Student: The target is an N-acetyltransferase from Bacteroidaceae, or possibly one domain of it: MNPKVLKSNNNYPFKNFSGTVWYVAMGDGDISGFMPLKRNNTGFHIDNYYISDDDPSVIDSLLDSLTEAMNNGKFSLTALVHKRHVRDFRRNHFNTTIELSEYDMMQYAPVGYE

The starting binder is an antibody Fv: VH: QVQLQESGPGLVKPSETLSLTCTVSGFSISSYSLHWVRQAPGKGLEWLGVIKRNGITFYNTPFTSRLTISVDTSKNQFSLKLSSVTAADTAVYYCAREKSAALDHWGQGTLVTVSS VL: EIVLTQSPDFQSVTPKEKVTITCRASQSIDRYLHWYQQKPDQSPKLLIKHTKTLQSGIPSRFSGSGSGTDFTLTINSLEAEDAATYYCQQFDSFPWTFGQGTKLEIK

Computed backbone of the complex, before any changes:
């Protein structure tokens, strides 16, 4: 991954040279979390995200923005989620598809997806 | 511009079914989890249940056999049905939207009185 | 079911004073707690999310803190418009639950 993180006023997406979309959360002028999205055949995938202090408010804020975008575009979203964050992703309508030792693979299906 | 508004009969007889509708505007009902909360006169808030974006419901334990929450996306409405009511179900009923795991917008509330 | 116990139930306060309301959970809820404000004859209004994050439009005199089982809502310099009932609410697990409420009145 070749991410280039650009400053944002809120949780809006931005792109780098490779077309990777980044969702970034800001707090007090600093980055409090981010989730880079990789394109795949059916939608997007997250596997290298960061949440400062494991703050559930940051997780919920980022996932609210991400799931809204997936609904609008009719894309599915998969994520490799640290075990300690699985509850927060599940609260945001992700479901575990594969349990691993340190992570769960989880999936979000957009609302109205058939 | 986000608005929620409860509607339904203000008086319901004991043993009958309480039926309420929440009409929303300023957002698509299919994009959010939607909750019902009630408040008996002079009392605190009581969470009744939620219908999630994916259609799955969770109900508070005392209501699992009597409560149904459903959605009508074509009308941008969701509803509550509470069967076999008693005077203990007299309350102000609120509908509310969940965003970022919080109930960020509430309806104005509607009083339902259960009386013979 | 997770029980939230607020303290005090009622407090009569003078404007400009600092007010502290506590909420204690019957088991750890990490930081999964919100605060709501309800003025007489009005719907509840979201005040603080995830223990400490002020909802947009809420004055900075409000703050929240805590983790685990003990949580605090603080109003640094009370204003007359802050007379209301305050509720904590956990969202760690279903069923979601509220505290019994703390009513603040102005002396």

Where is the site?

Tutor: It is largely helical. It includes the acidic D53, D54, D55, D60, D64 and E68, along with P56 and N71; a stretch bearing R87, D88, R91 and H93; and Y108, P110 and V111 near the C-terminus. Target residues have no prefix, while H: and L: mark the binder's heavy and light chains, each numbered sequentially. All structures and binding calls here come from prediction rather than measurement.

Student: H:K52, in CDR-H2, grazes H93. Would H:K52L tighten or loosen the grip on the target?

Tutor: Loosen it, by prediction, so the starting design remains the running best. No reliable pose emerges. Leucine may suit this polar spot less well than lysine.

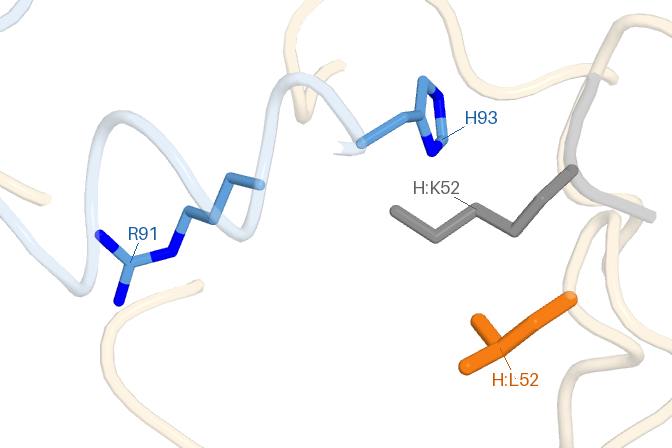
H:K52L near R91 and H93, with the old side chain gray, the new one orange and target residues blue. Throughout, dashed lines are the polar contacts of just the one model drawn; a bond that most other predictions lack is treated as absent in the text.

Student: L:F91, in CDR-L3, rests against R91. Evaluate L:F91Q: better binder, worse binder, or equivalent?

Tutor: A worse predicted binder, with no dependable placement. An aromatic ring can lie along arginine's flat charged group, and flexible glutamine probably makes a poor substitute.

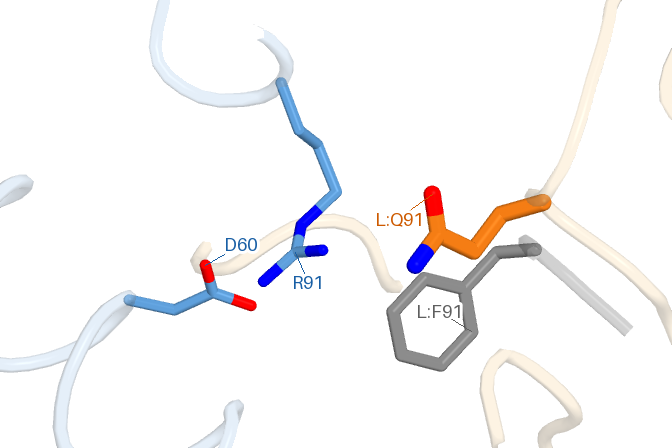
L:F91Q with D60 and R91.

Student: L:R31, in CDR-L1, salt-bridges D53, hydrogen-bonds to the D53 and D54 backbones and touches P56. L:S93 has no steady contact. Is binding impaired by L:R31L with L:S93G?

Tutor: Yes, predicted binding is impaired, and the pose is uncertain. Leucine cannot make arginine's polar bonds, and glycine may loosen CDR-L3; either could be responsible.

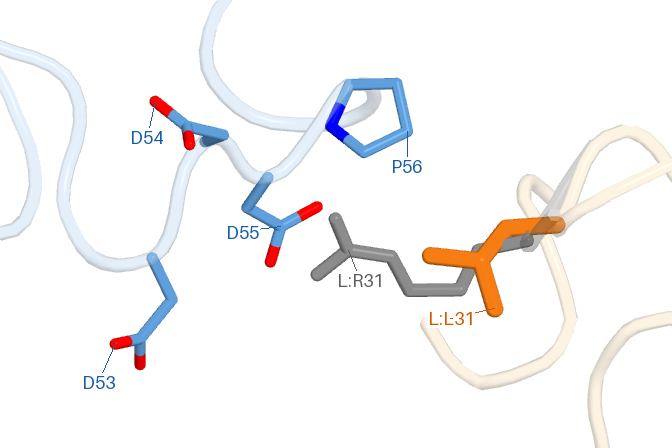
L:R31L beside D53, D54, D55 and P56.

Student: H:S30, in CDR-H1, brushes V111. Does H:S30A undermine what the running best already does well?

Tutor: No, it keeps pace in the predictions, but isn't carried forward. Alanine still brushes V111, suggesting the hydroxyl is dispensable. New hydrogen bonds from H:R53 to the A109 backbone and H:S100 to D64 bring no clear benefit.

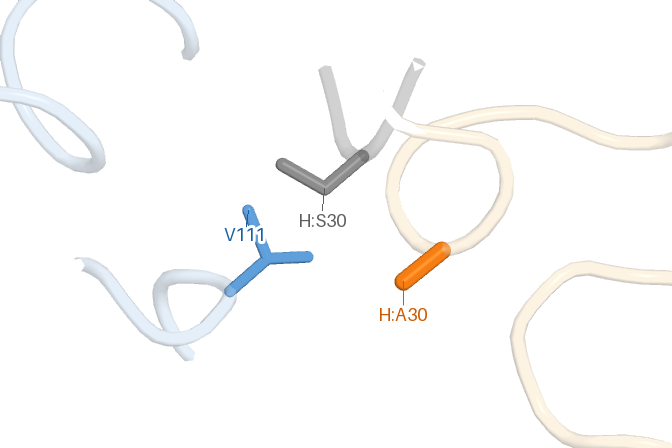
H:S30A beside V111.

Student: H:S33 just reaches H93, while H:R53 lies against it and hydrogen-bonds to it. Suppose someone swaps in H:S33E and H:R53Y. Is that an upgrade?

Tutor: No, a predicted downgrade, without a trustworthy pose. Both edits may disturb the fit around H93, but their effects can't be separated.

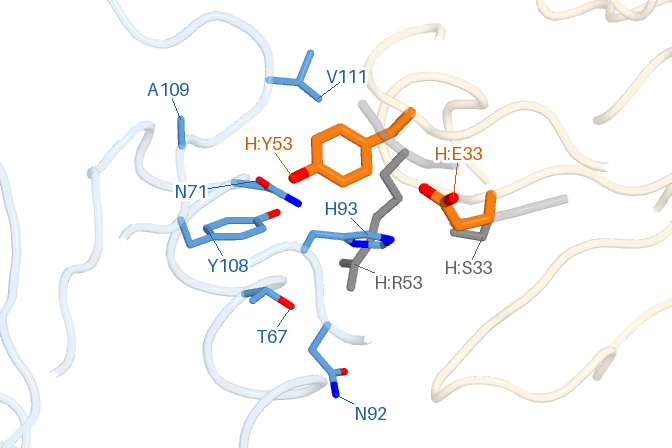
H:S33E and H:R53Y with target residues including H93, Y108 and V111.

Student: H:S31, in CDR-H1, has no steady partner. Give me a call on H:S31N: keep, cut, or indifferent?

Tutor: Keep; predicted binding improves, and this mutant becomes the running best. Asparagine settles against V111, probably because it reaches farther than serine.

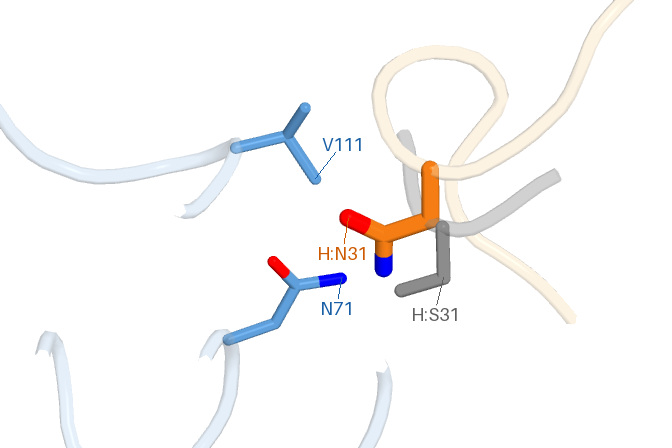
H:S31N with N71 and V111.

Student: Neighbouring H:Y32 also lacks a steady contact. Would H:Y32R tighten or loosen the grip?

Tutor: Tighten it, as modelled, so the edit stays. Arginine forms salt bridges with D64 and E68, its length and positive charge apparently suiting that acidic helix. Elsewhere, H:N31 hydrogen-bonds to N71, H:R53 to T67, and H:K52 leans on H93.

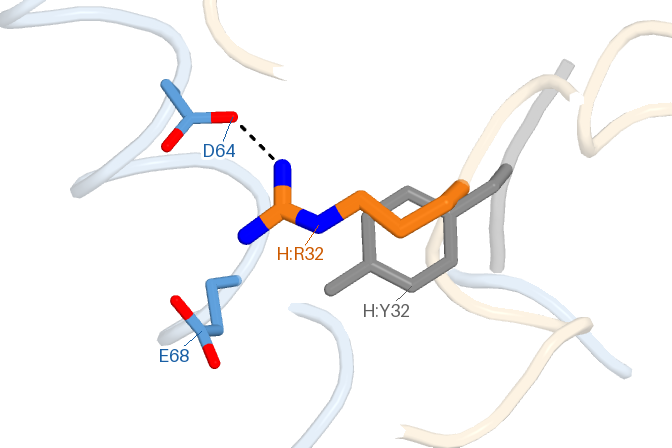
H:Y32R with D64 and E68.

Student: H:R53 now hydrogen-bonds to T67 and H93 and lies against H93 and V111. L:Y32 touches P56 and hydrogen-bonds to D88. Is H:R53Y with L:Y32F better, worse, or equivalent?

Tutor: Far worse by prediction, with no credible pose. Phenylalanine lacks the hydroxyl for D88, and tyrosine may fit badly near H93, though neither edit is tested alone.

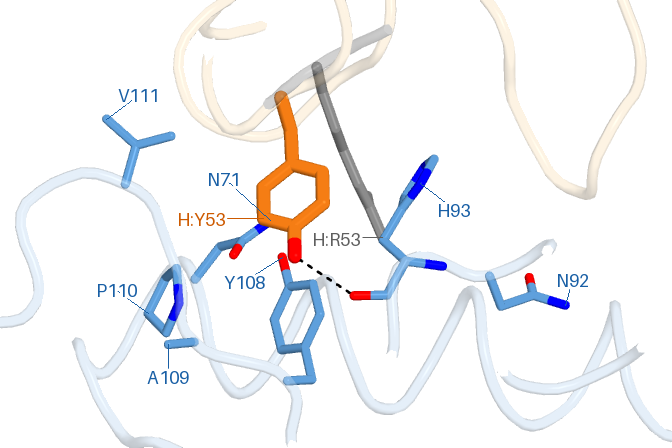
H:R53Y with target residues including N71, H93 and V111.

Student: H:R32 pairs with D64 and E68, and H:K99, in CDR-H3, grazes D64. Is binding impaired by H:R32Y with H:K99H?

Tutor: Yes, severely, in the predictions. Histidine touches and hydrogen-bonds to D64, but tyrosine finds no partner, and the bonds to N71 and T67 disappear. Undoing the helpful arginine likely explains part of the drop, which new contacts with Y108 and R91 don't offset.

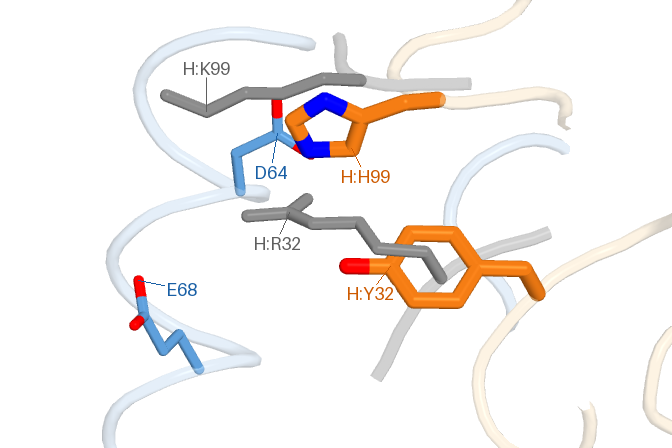
H:R32Y and H:K99H with D64 and E68.

Student: H:F58, in CDR-H2, makes no lasting target contact. Does H:F58Y undermine the running best?

Tutor: No, it is expected to keep pace, and isn't adopted. Tyrosine makes no lasting contact either, so its hydroxyl presumably has nothing to offer.

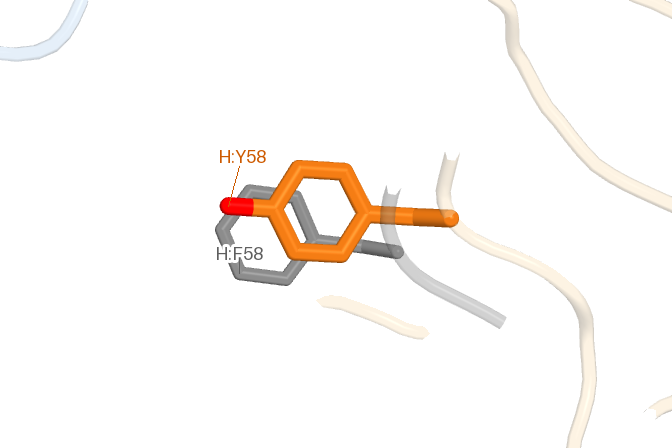
H:F58Y, with no target residue close enough to draw.

Student: H:S33 still only skims H93. Would swapping in H:S33D be an upgrade?

Tutor: Yes, a computed upgrade, and the new running best. Aspartate hydrogen-bonds to H93; its carboxylate seems well placed to accept a bond from the histidine ring.

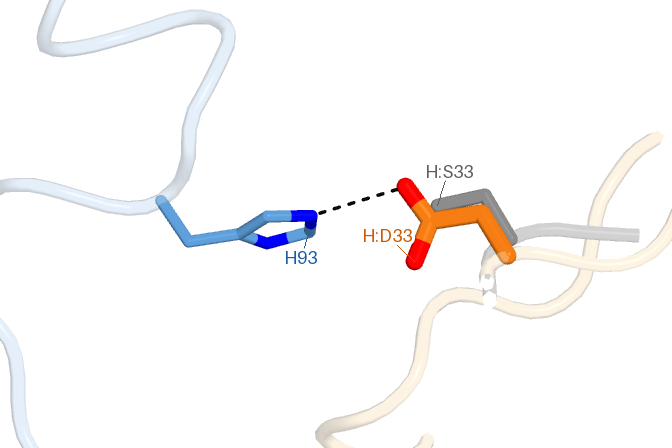
H:S33D beside H93.

Student: L:Y32 now lies against P56 and R91 while hydrogen-bonding to D88. Your call on L:Y32D: keep, cut, or indifferent?

Tutor: Cut; predicted binding worsens. Aspartate gains salt bridges with R87 and R91, but tyrosine's contacts go, as does the H:R53 bond to H93. The charge pairs probably can't repay the lost packing and hydrogen bonds.

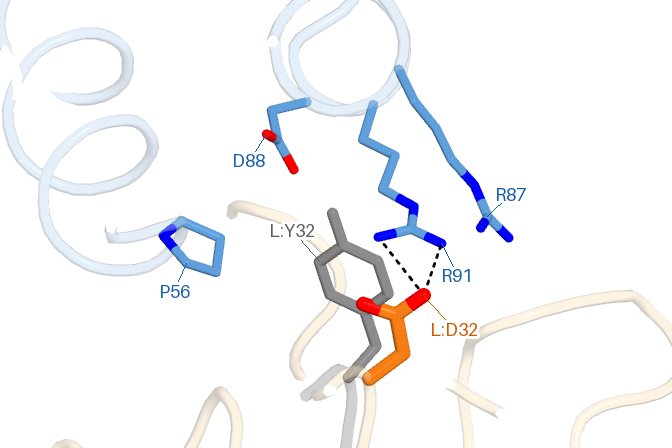
L:Y32D with P56, R87, D88 and R91.

Student: H:L34 has no steady target contact, and H:S100, in CDR-H3, sits against D60. Would H:L34W with H:S100A tighten or loosen the grip?

Tutor: Tighten it, the predictions say, and both edits carry forward. Alanine meets D60 and D64, while H:N31 gains packing with N71 and P110 and a bond to the V111 backbone. Tryptophan stays off the target but might reshape CDR-H1 from within. Neither edit can claim the credit alone.

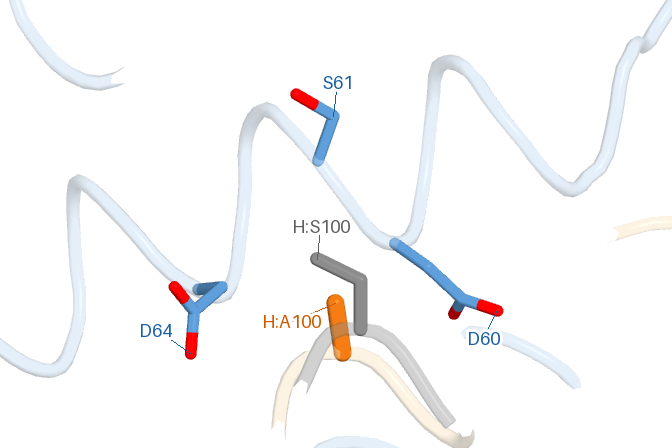
H:S100A with D60, S61 and D64.

Student: L:Y32 engages P56, D88 and R91, and L:F91 also rests on R91. Evaluate L:Y32A with L:F91T: better, worse, or equivalent?

Tutor: A far worse predicted binder. Neither new residue holds a contact, and the pose shifts. Despite some new heavy-chain contacts, H:R32 loses E68 and H:D33 loses its bond to H93. Together, the rings probably help position the whole Fv.

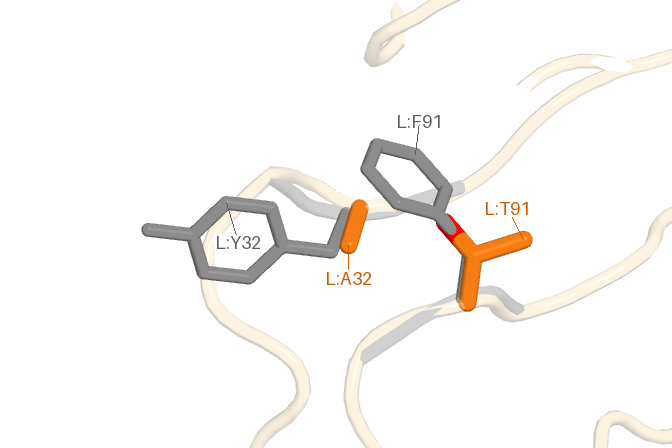
L:Y32A and L:F91T, with the old binder laid onto the new pose and no target residue close enough to draw.

Student: H:R53 hydrogen-bonds to H93 and nestles against it and V111. Is binding impaired by H:R53L?

Tutor: No, predicted binding is preserved, though the running best keeps arginine. Leucine touches the same residues without the hydrogen bond, suggesting that packing matters more here than charge.

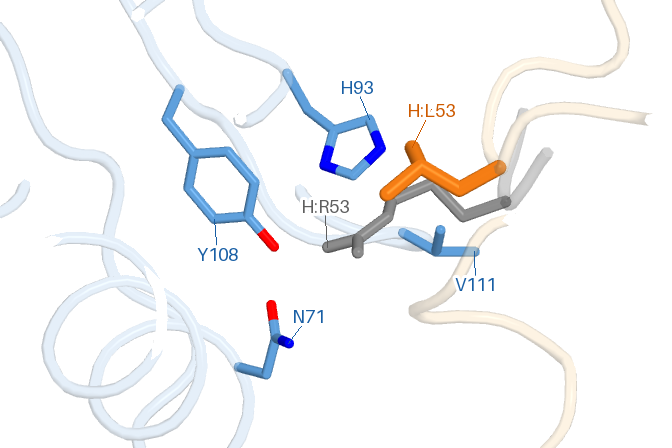
H:R53L with N71, H93, Y108 and V111.

Student: H:D33 bonds to H93, and H:A100 sits against D60 and D64. Does H:D33H with H:A100H undermine the running best?

Tutor: Yes, it is predicted to undermine it badly, leaving no reliable pose. Losing the carboxylate near H93, crowding the acidic helix, or both could explain it.

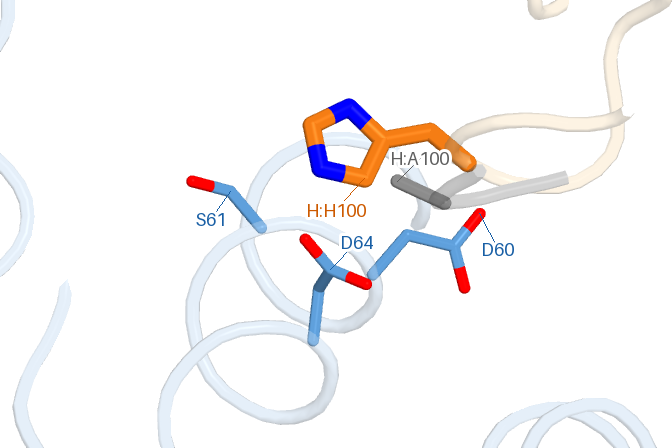
H:A100H with D60, S61 and D64.

Student: H:N31 touches N71 and P110 and bonds to the V111 backbone. Suppose someone swaps in H:N31W. An upgrade?

Tutor: No, more of a wash as computed, so asparagine stays. Tryptophan spreads over E68, N71 and V111, but H:R32 loses its E68 bridge, and H:R53 trades some contacts for Y108 and A109. Gains and losses plausibly cancel.

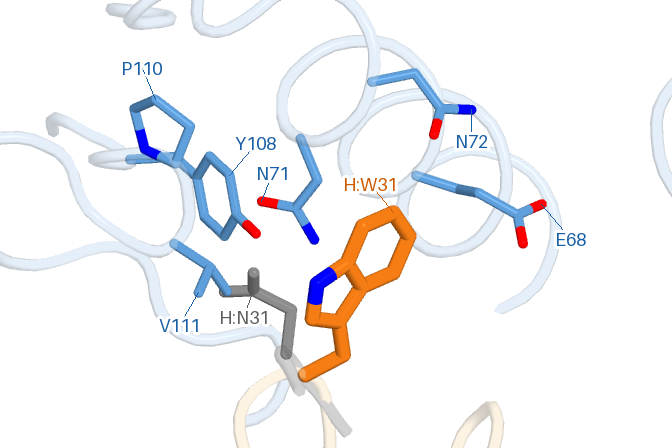
H:N31W with target residues including E68, N71, P110 and V111.

Student: With H:N31 on N71, P110 and V111, and H:R32 bridging D64 and E68, give me a call on H:N31S with H:R32H: keep, cut, or indifferent?

Tutor: Cut; modelled binding worsens. Serine touches only V111, histidine holds nothing steadily, and H:A100 loses D60. Shorter and mostly neutral, histidine probably can't replace arginine, though reverting to serine may also cost something.

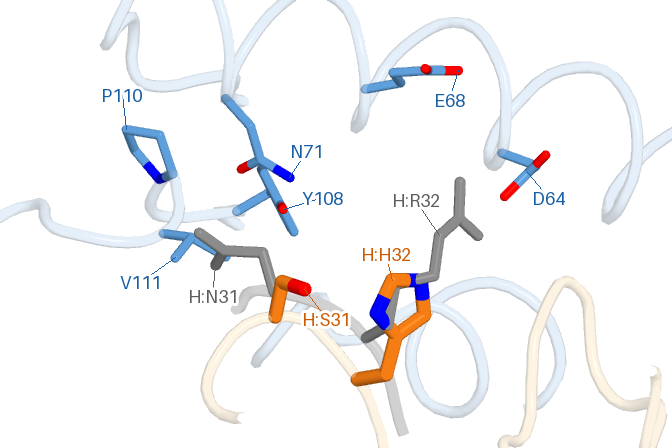
H:N31S and H:R32H with target residues including D64, E68, N71 and V111.

Student: Which design comes out best overall?

Tutor: The one carrying H:S31N, H:Y32R, H:S33D, H:L34W and H:S100A. It has a confidently modelled interface and is predicted to bind far better than the start: VH: QVQLQESGPGLVKPSETLSLTCTVSGFSISNRDWHWVRQAPGKGLEWLGVIKRNGITFYNTPFTSRLTISVDTSKNQFSLKLSSVTAADTAVYYCAREKAAALDHWGQGTLVTVSS VL: EIVLTQSPDFQSVTPKEKVTITCRASQSIDRYLHWYQQKPDQSPKLLIKHTKTLQSGIPSRFSGSGSGTDFTLTINSLEAEDAATYYCQQFDSFPWTFGQGTKLEIK

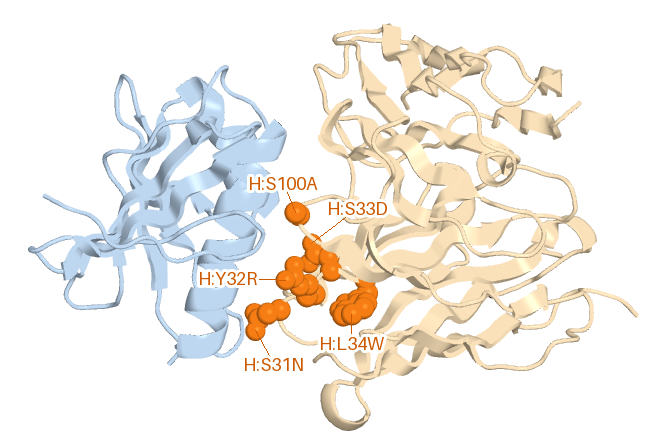
The whole final complex, with the target pale blue, the binder pale orange and side chains that differ from the start as orange spheres.

Student: So what does this target want from a binder?

Tutor: On the heavy chain, the predictions favor a closely matched CDR-H1: H:R32 for the acidic D64 and E68, H:D33 to hydrogen-bond with H93, and H:N31 to reach N71, P110 and V111, with tryptophan doing about as well there. H:K99 pairs with D64, and small H:A100 fits against D60 and D64, though its benefit is seen only alongside H:W34. Heavy position 53 accepts arginine or leucine against H93 and V111.

On the light chain, they favor keeping the aromatic L:Y32 and L:F91 against R91, with the tyrosine also bonding to D88. L:R31 holds the D53 and D54 backbones, L:H50 bonds to D60 and L:D92 pairs with R87, although the last two are never varied.

They argue against removing those rings, giving up H:R32 or putting leucine at H:K52. Tyrosine at heavy position 53, histidine at heavy positions 33 and 100, and leucine at L:R31 also look risky, but that evidence comes only from paired edits.